Shaping a helical minibinder against a winged helix domain

The target was a winged helix DNA-binding domain-containing protein from Actinomycetes, and its sequence here may represent a single domain.

Target sequence: MTTKSGAPDPDVLEPDEAFGTLPKLKLAAFLAGCAEAEFGTVAETCAIAGPTLSKAATALEEAGYVRIRKGHVGRRPRTWLSLTAEGRTAFDRHLAALARLTEAGRAQAENVQQ

The site lay mostly on helices, taking in the target's L22, L25, K26, A29, F30 and G33, its T41, E44, T45 and C46, and its F91, L95, L98, A99, L101 and T102. Loops contributed C34, E36 and A47.

Starting binder sequence: SFRAFAAVLRRRLERHSGLKSERQRRAYRRALEILDEEEPREREEGLSEAEAIVIAAELLALLAEVIQ

In silico complex, binder last:
């Protein structure tokens, strides 16, 4: 049975390709720590160029993991970003999958150095 | 590198003022605890790439709590 690429099988703990670039990972990790964040704050704090952050946010929104809320402060357009409930769950699973890789990597490094 | 990332993050945390809630203070303390534990480990034993990524992700989430 072929599973869809880009959507992890909930019964198999493996890294989620949606978080597979550094900007996507940084964005998700930052949003995991807050209810919502303004686009400029994320860009500055995570050191992600605006166009790169925009692409990462759009990709995660398309996966259903990020919500993009647009509005204004006065006449200035502003953008807010947040993890959806599905995105929070997916990110937690992604970190758990990476944690398994850290255990495997340590075991392999010790065998090589022995 | 994790060493460079950790140094930048520690400076940003230590320069932050305006810890206004208990949630922010807990996040600040937890972030420093992780840095204090993992920086010496990195220097003495090294960290795998996957370990460094997981630790960095947790630290970024805590930073977000501190500055929000």
């Amino acid at each position: 049975m072929t599973t869809k690429s880009g959507a992890p099988d909930p019964d198999v703990l493996e890294p989620d390709e949606a978080f597979g670039t550094l900007p996507k990972l940084k964005l998700a990790a930052f949003l995991a720590g807050c209810a919502e964040a303004e686009f400029g704050t994320v860009a500055e704090t995570c050191a992600i160029a605006g166009p790169t952050l925009s692409k990462a946010a759009t990709a995660l929104e398309e996966a259903g993991y990020v919500r993009i809320r647009k509005g204004h402060v006065g006449r200035r357009p502003r953008t807010w970003l947040s993890l959806t409930a599905e995105g929070r769950t997916a990110f937690d699973r992604h970190l758990a999958a990476l944690a398994r890789l850290t255990e495997a990597g340590r075991a392999q490094a010790e065998n090589v150095q022995q | 590198s994790f060493r460079a990332f950790a140094a930048v993050l520690r400076r940003r945390l230590e320069r932050h003022s305006g810890l206004k809630s208990e949630r922010q203070r807990r996040a600040y303390r937890r972030a420093l605890e992780i840095l204090d534990e993992e920086e010496p480990r990195e220097r003495e034993e090294g960290l795998s790439e996957a370990e460094a990524i997981v630790i960095a992700a947790e630290l970024l989430a805590l930073l977000a709590e501190v500055i929000q």

Every structure and binding effect described here was computed, and none was measured. All mutations were in this 68-residue binder, and each variant was compared with the reference, the best design up to that point. The first reference was the starting sequence, which could not be placed reliably on the target.

Where R12→L was made in helix 1, the binder's predicted affinity slipped. Neither the arginine nor the leucine version had a dependable binding mode, so no contact could explain the decline.

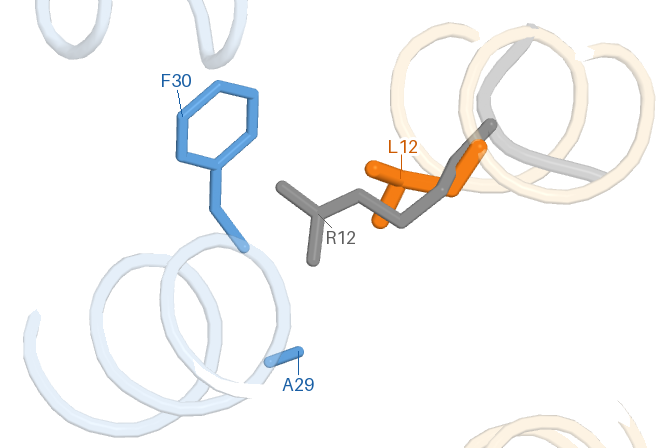
R12→L near target A29 and F30, with the old binder laid onto the new pose, the old side chain in gray, the new one in orange and target residues in blue. Only one of the repeated predictions is pictured each time, with dashes for its possible hydrogen bonds; only those that persist from model to model count as bonds in the text.

Consider next I53→L with L63→M, both in helix 3. Predicted affinity was raised greatly, and a defined complex appeared. The binder's L53 lay against the target's L25 and L98, while its M63 rested on target T45. Leucine branches farther from the backbone than isoleucine, and methionine is unbranched and flexible, so either might have eased the fit of the helix. Their contributions could not be separated, and both entered the reference.

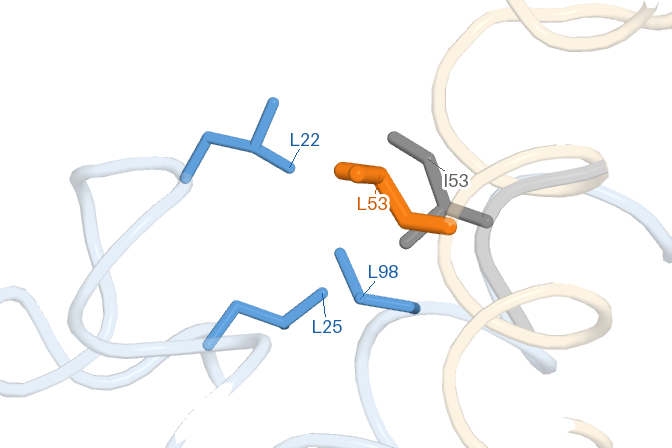
I53→L with target L22, L25 and L98.

A variant combining R12→L, A64→R and Q68→W was predicted to bind the target far more loosely. In the reference, R12 had hydrogen-bonded to the backbone of target E44 and T45, A64 had nestled against target F30, G33 and C34, and the terminal Q68 had touched C34. The variant had no reliable placement. Lost hydrogen bonds and crowding by the two larger side chains were both plausible causes.

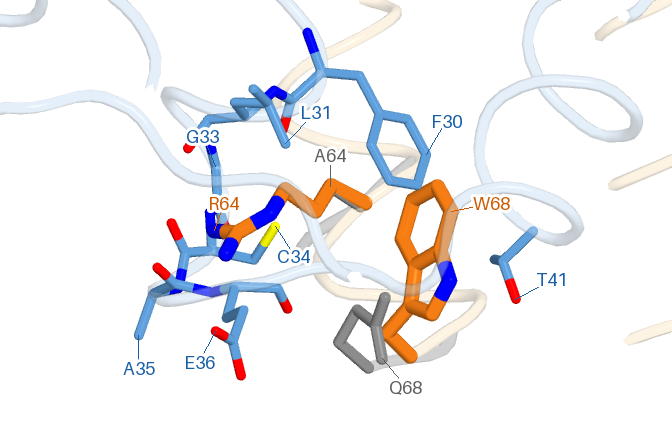
A64→R and Q68→W near target F30, G33 and C34, with the variant laid onto the earlier design's pose.

According to the model, R12→I alone likely diminished binding severely. Isoleucine could not replace the arginine's hydrogen bonds to the backbone of target E44 and T45, and the binder adopted a different pose, with I12 against target T102 and R106. This suggested that those bonds helped fix the binder's orientation at this stage.

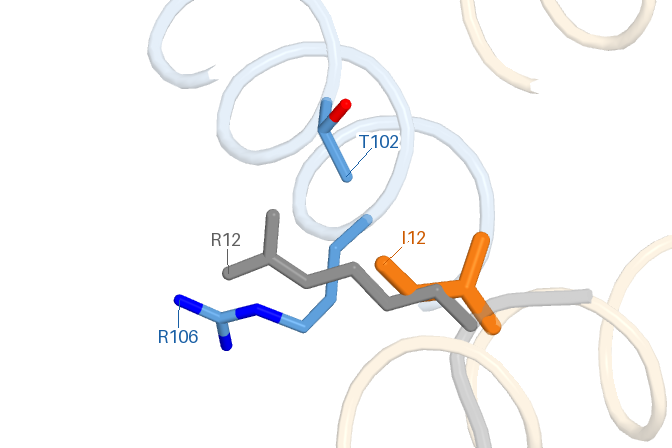
R12→I with target T102 and R106, the old binder laid onto the new pose.

With A50→L in helix 3, predicted affinity climbed. The alanine had reached only target L101, whereas the leucine spanned L98, L101 and T102. Elsewhere, binder L60 gained contact with target C46, and binder L53 lost contact with target L98. The longer nonpolar side chain probably covered this largely hydrophobic patch more fully. L50 was carried forward.

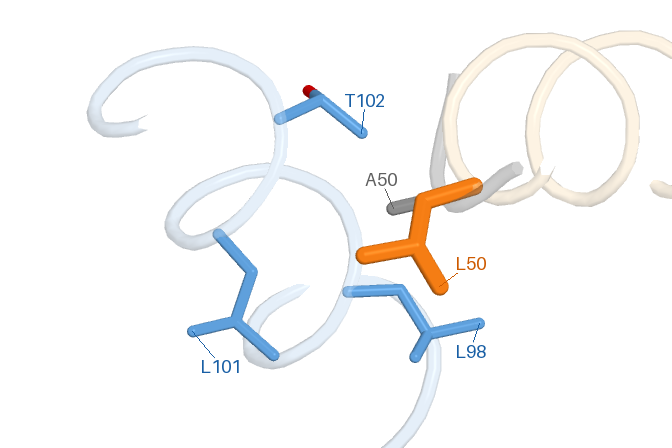
A50→L with target L98, L101 and T102.

The combination of L53→V, A57→T and L60→I lowered predicted affinity sharply. V53 only grazed target L25. T57 added target A29 and F91 to the alanine's contact with L95, and I60 kept target K26 and A29 but exchanged C46 for F30. Binder R12 and A64 also lost their packing against target E44 and C34, respectively. All three new residues were β-branched, a shape that helices accommodate less readily, which may have outweighed the added contacts.

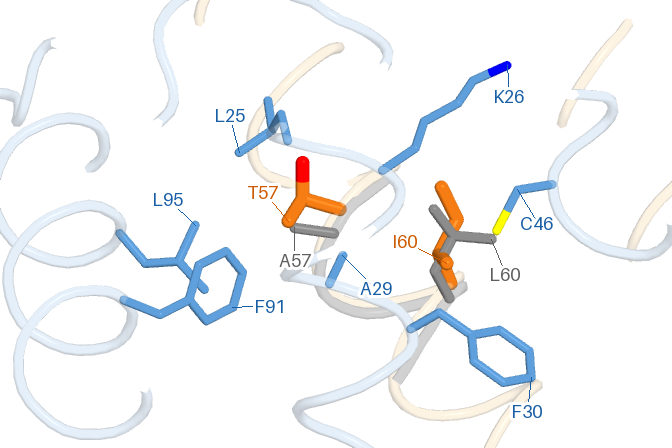
L60→I and A57→T with target K26, A29, F30, C46, F91 and L95.

Tested on its own, L53→V gave a binder predicted to hold the target much more loosely. Valine still touched target L25, but binder I67, at the far end of the helix, lost contact with target T45. The shorter, β-branched side chain may have altered how the whole helix sat. This mutation alone could therefore have accounted for the preceding result.

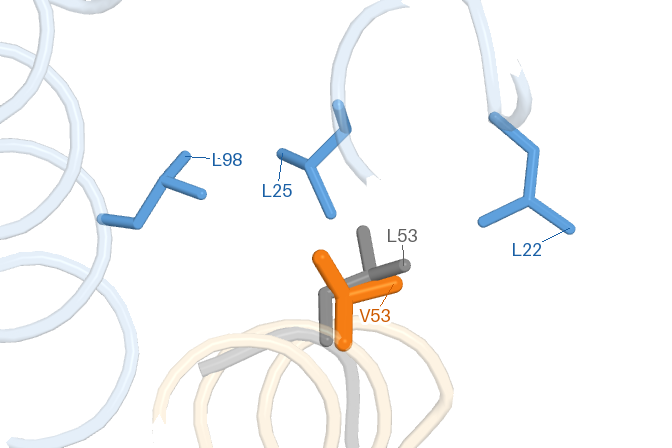
L53→V with target L22, L25 and L98.

The model indicated that R12→N with E51→M likely weakened binding a great deal. R12 had both touched and hydrogen-bonded to target E44 and T45, and E51 had lain against target T102, but the variant could not be positioned with confidence. Asparagine, although polar, may have been too short to reach the same backbone groups. A contribution from M51 could not be excluded.

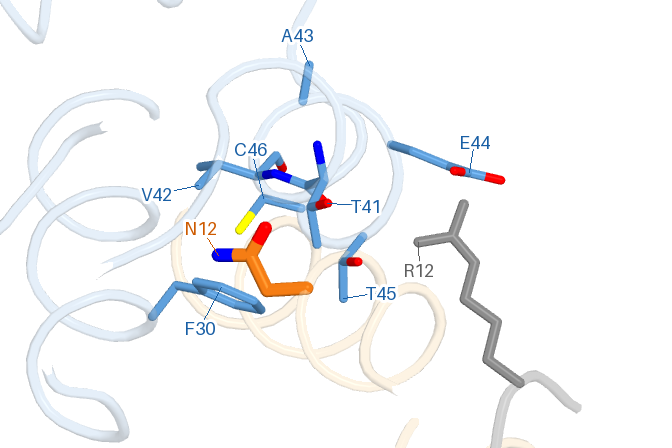
R12→N near target E44, T45 and C46, with the variant laid onto the earlier design's pose.

When V8→R, E65→Q and Q68→N were made together, predicted affinity rose. V8, in helix 1, had made no consistent contact, whereas R8 hydrogen-bonded to the backbone of target E44 and lay against A47. Q65 and N68 kept their predecessors' contacts with target G33 and C34, while binder R12 gave up its packing and backbone bond with target T45. The new arginine bond was an attractive explanation, but removing a negative charge at position 65, in the neighbourhood of target E36, might also have helped. All three mutations joined the reference.

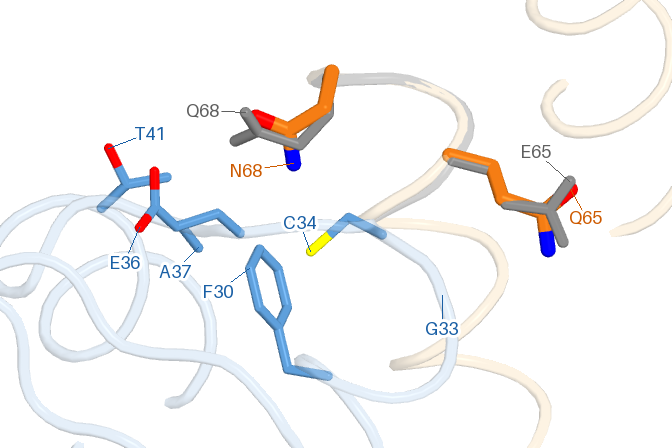
Q68→N and E65→Q with target G33, C34 and E36.

Relative to this reference, L53→S with A57→P reduced predicted affinity drastically. Serine merely brushed target L25, L95 and L98. Proline touched target L25 and A29 as well as L95, and binder I67 lost contact with target F30. A small polar residue was a poor match for these leucines, and proline, which lacks a backbone NH, may have distorted helix 3.

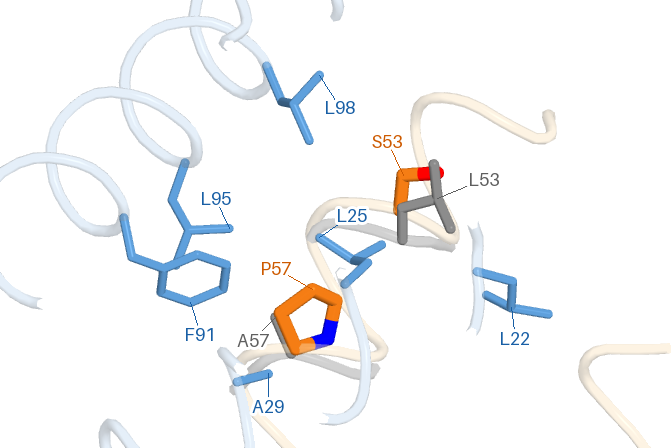
A57→P and L53→S with target L22, L25, A29, F91, L95 and L98.

R12→I was then tried in the updated reference, and the variant was predicted to bind about as tightly as that design. A hydrogen bond to target T45 gave way to nonpolar contact with the same residue. Binder R15 formed a salt bridge with target E44, and binder L50 and L60 picked up target L98 and F30, respectively. The mutation that had earlier changed the pose was now tolerated, perhaps because R8 supplied another anchor at E44. With no gain, the reference kept R12.

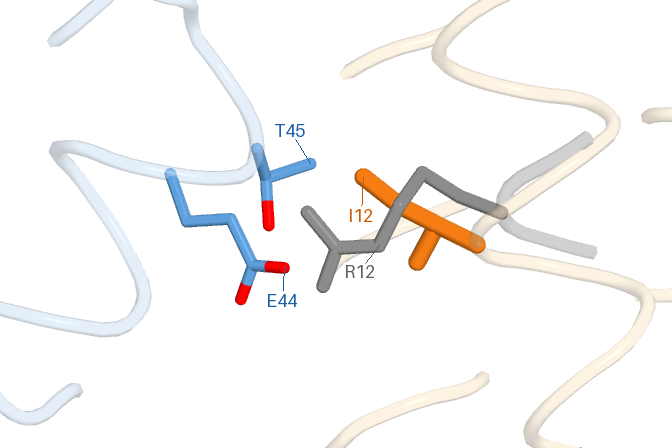
R12→I with target E44 and T45.

In the model, R12→L with I67→Y likely impaired binding heavily. R12 had bonded to target T45, and I67 had fitted against target F30 and T45, but the variant had no trustworthy binding mode. Since position 12 had just accepted a nonpolar residue, the bulky tyrosine was the stronger suspect, although it was not tested alone.

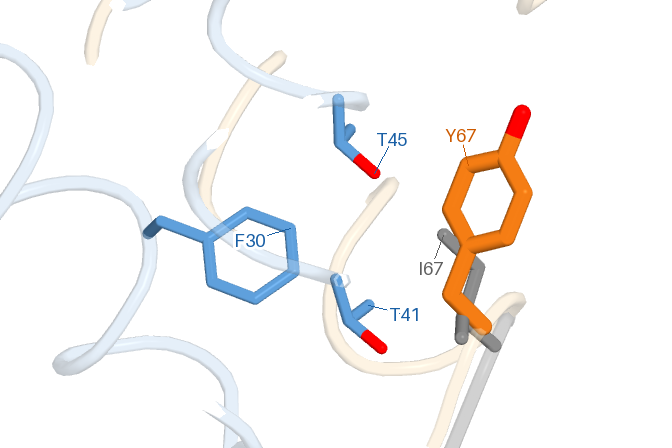
I67→Y with target F30, T41 and T45.

Where L50→V and A64→I were made, predicted affinity fell steeply, and the binder again lacked a reliable placement. L50 had covered target L101 and T102, and A64 had sat against target F30, G33 and C34. Valine offered less reach at one end of the helix, while isoleucine may have been too large for the space at the other.

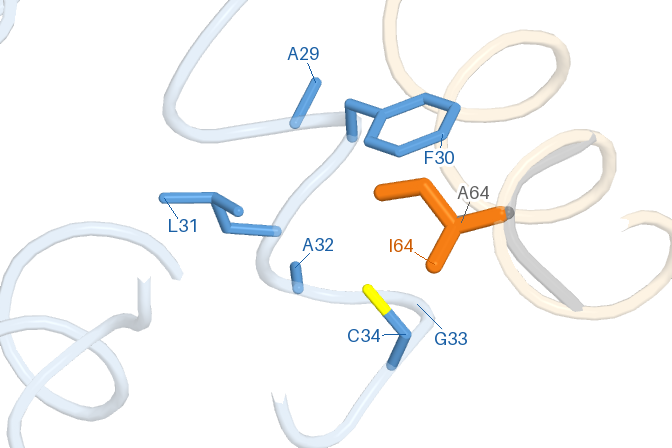
A64→I near target F30, G33 and C34, with the variant laid onto the earlier design's pose.

Consider A64→W by itself. Predicted affinity was lowered greatly, and no dependable complex remained. Because target G33 has no side chain, the binder helix could approach it closely, apparently leaving room for a methyl group but not an indole ring. This single mutation strengthened the case that bulk at position 64 had harmed the earlier combinations too.

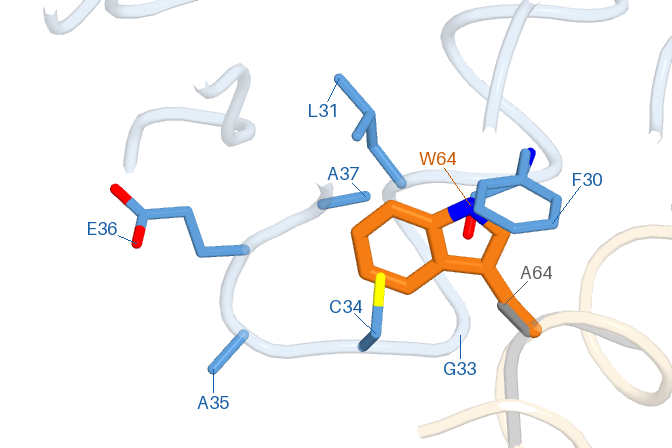
A64→W near target F30, G33 and C34, with the variant laid onto the earlier design's pose.

A variant carrying L50→G, E51→D and A61→S was predicted to bind much like the reference. Glycine lost target L101 and scarcely reached T102, and binder I67 lost target F30. However, D51 kept its contact with target T102 and added a salt bridge to R106, while S61 hydrogen-bonded to the backbone of target G33, which alanine had only skimmed. These polar gains may have offset the lost packing, so leucine at position 50 seemed useful but replaceable. The reference was unchanged.

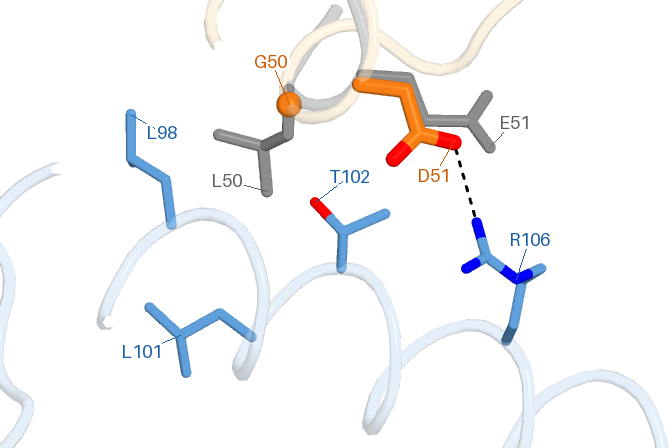
E51→D and L50→G with target L98, L101, T102 and R106.

From the model's results, A57→R with I67→V likely diminished binding substantially. R57 touched target A29 and F91 in addition to L95, V67 kept target F30 but traded T45 for T41, and binder V54 lost target L98. Placing a large charged group among nonpolar residues probably carried a cost, though the shortened side chain at position 67 may have shared responsibility.

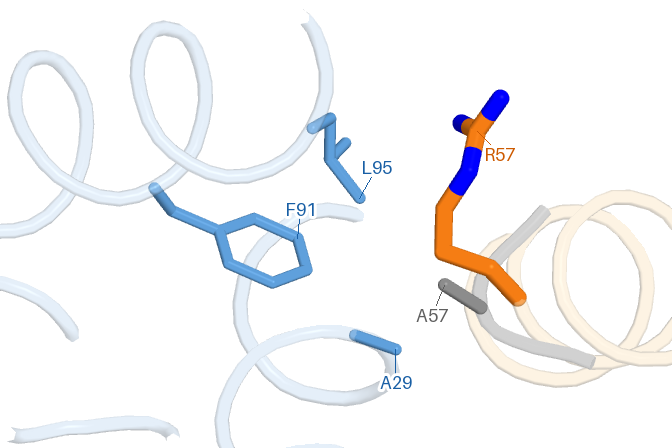
A57→R with target A29, F91 and L95.

With R8→N, A64→H and Q65→L, predicted affinity dropped a long way, and the binder's position became uncertain. The mutations removed the arginine that bonded to the backbone of target E44, enlarged the residue facing target F30, G33 and C34, and replaced a glutamine beside G33. Histidine fitted the pattern of crowding at position 64, so this variant could not establish how much R8 mattered.

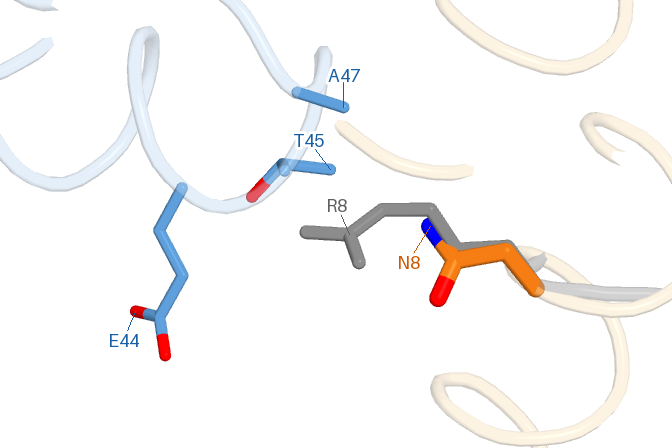
R8→N near target E44, T45 and A47, with the variant laid onto the earlier design's pose.

A61→L neither raised nor lowered predicted affinity appreciably. The alanine had lightly touched target A29, F30 and G33, whereas leucine rested against A32 and G33, and binder F5 gained contact with target K26. Position 61 appeared to lie at the rim of the interface, where extra bulk fitted but earned little. The reference kept A61.

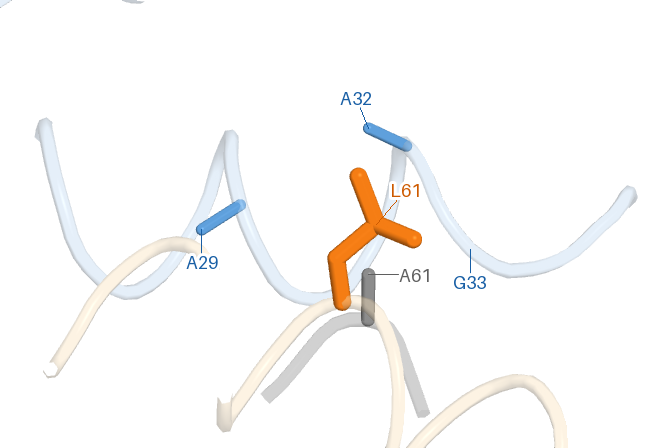
A61→L with target A29, A32 and G33.

The best design overall thus carried V8→R, A50→L, I53→L, L63→M, E65→Q and Q68→N. It had a confidently modelled interface and was predicted to bind far better than the starting sequence.

Final binder sequence: SFRAFAARLRRRLERHSGLKSERQRRAYRRALEILDEEEPREREEGLSELEALVIAAELLALMAQVIN

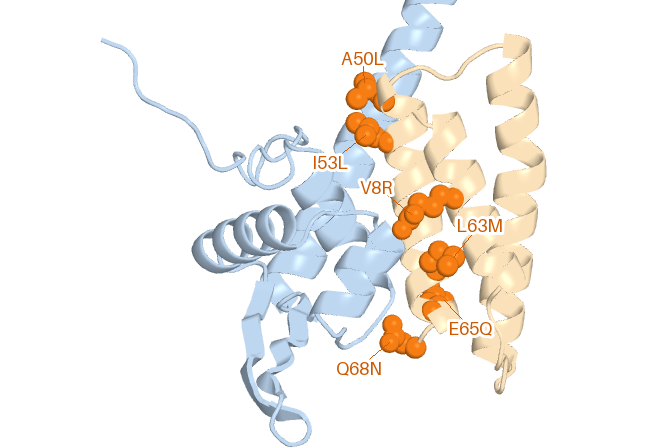
The final complex, with the target in pale blue, the binder in pale orange and the side chains that differ from the start as orange spheres.

For this target, the predictions favored a closely fitted, mostly nonpolar face on binder helix 3. L53 met target L25, V54 met L98, L60 met K26, A29 and C46, M63 met T45, and I67 met F30 and T45. Alanine suited position 64, against target F30, G33 and C34, and was the safest choice at 57, against L95, although 57 was never changed alone. Leucine at 50 improved on alanine beside target L101 and T102, while glycine there was tolerated in the company of D51 and S61. Polar residues at 51, 65 and 68 lined the ends of the interface, and position 61 was permissive. On helix 1, the predictions favored a long hydrogen-bond donor reaching target E44 and T45, supplied by R8 and R12, with R12 replaceable by isoleucine only in the later design that contained R8. They argued most clearly against bulk at 64 and against shortening L53 to valine, and more tentatively against threonine, proline or arginine at 57 and tyrosine or valine at 67.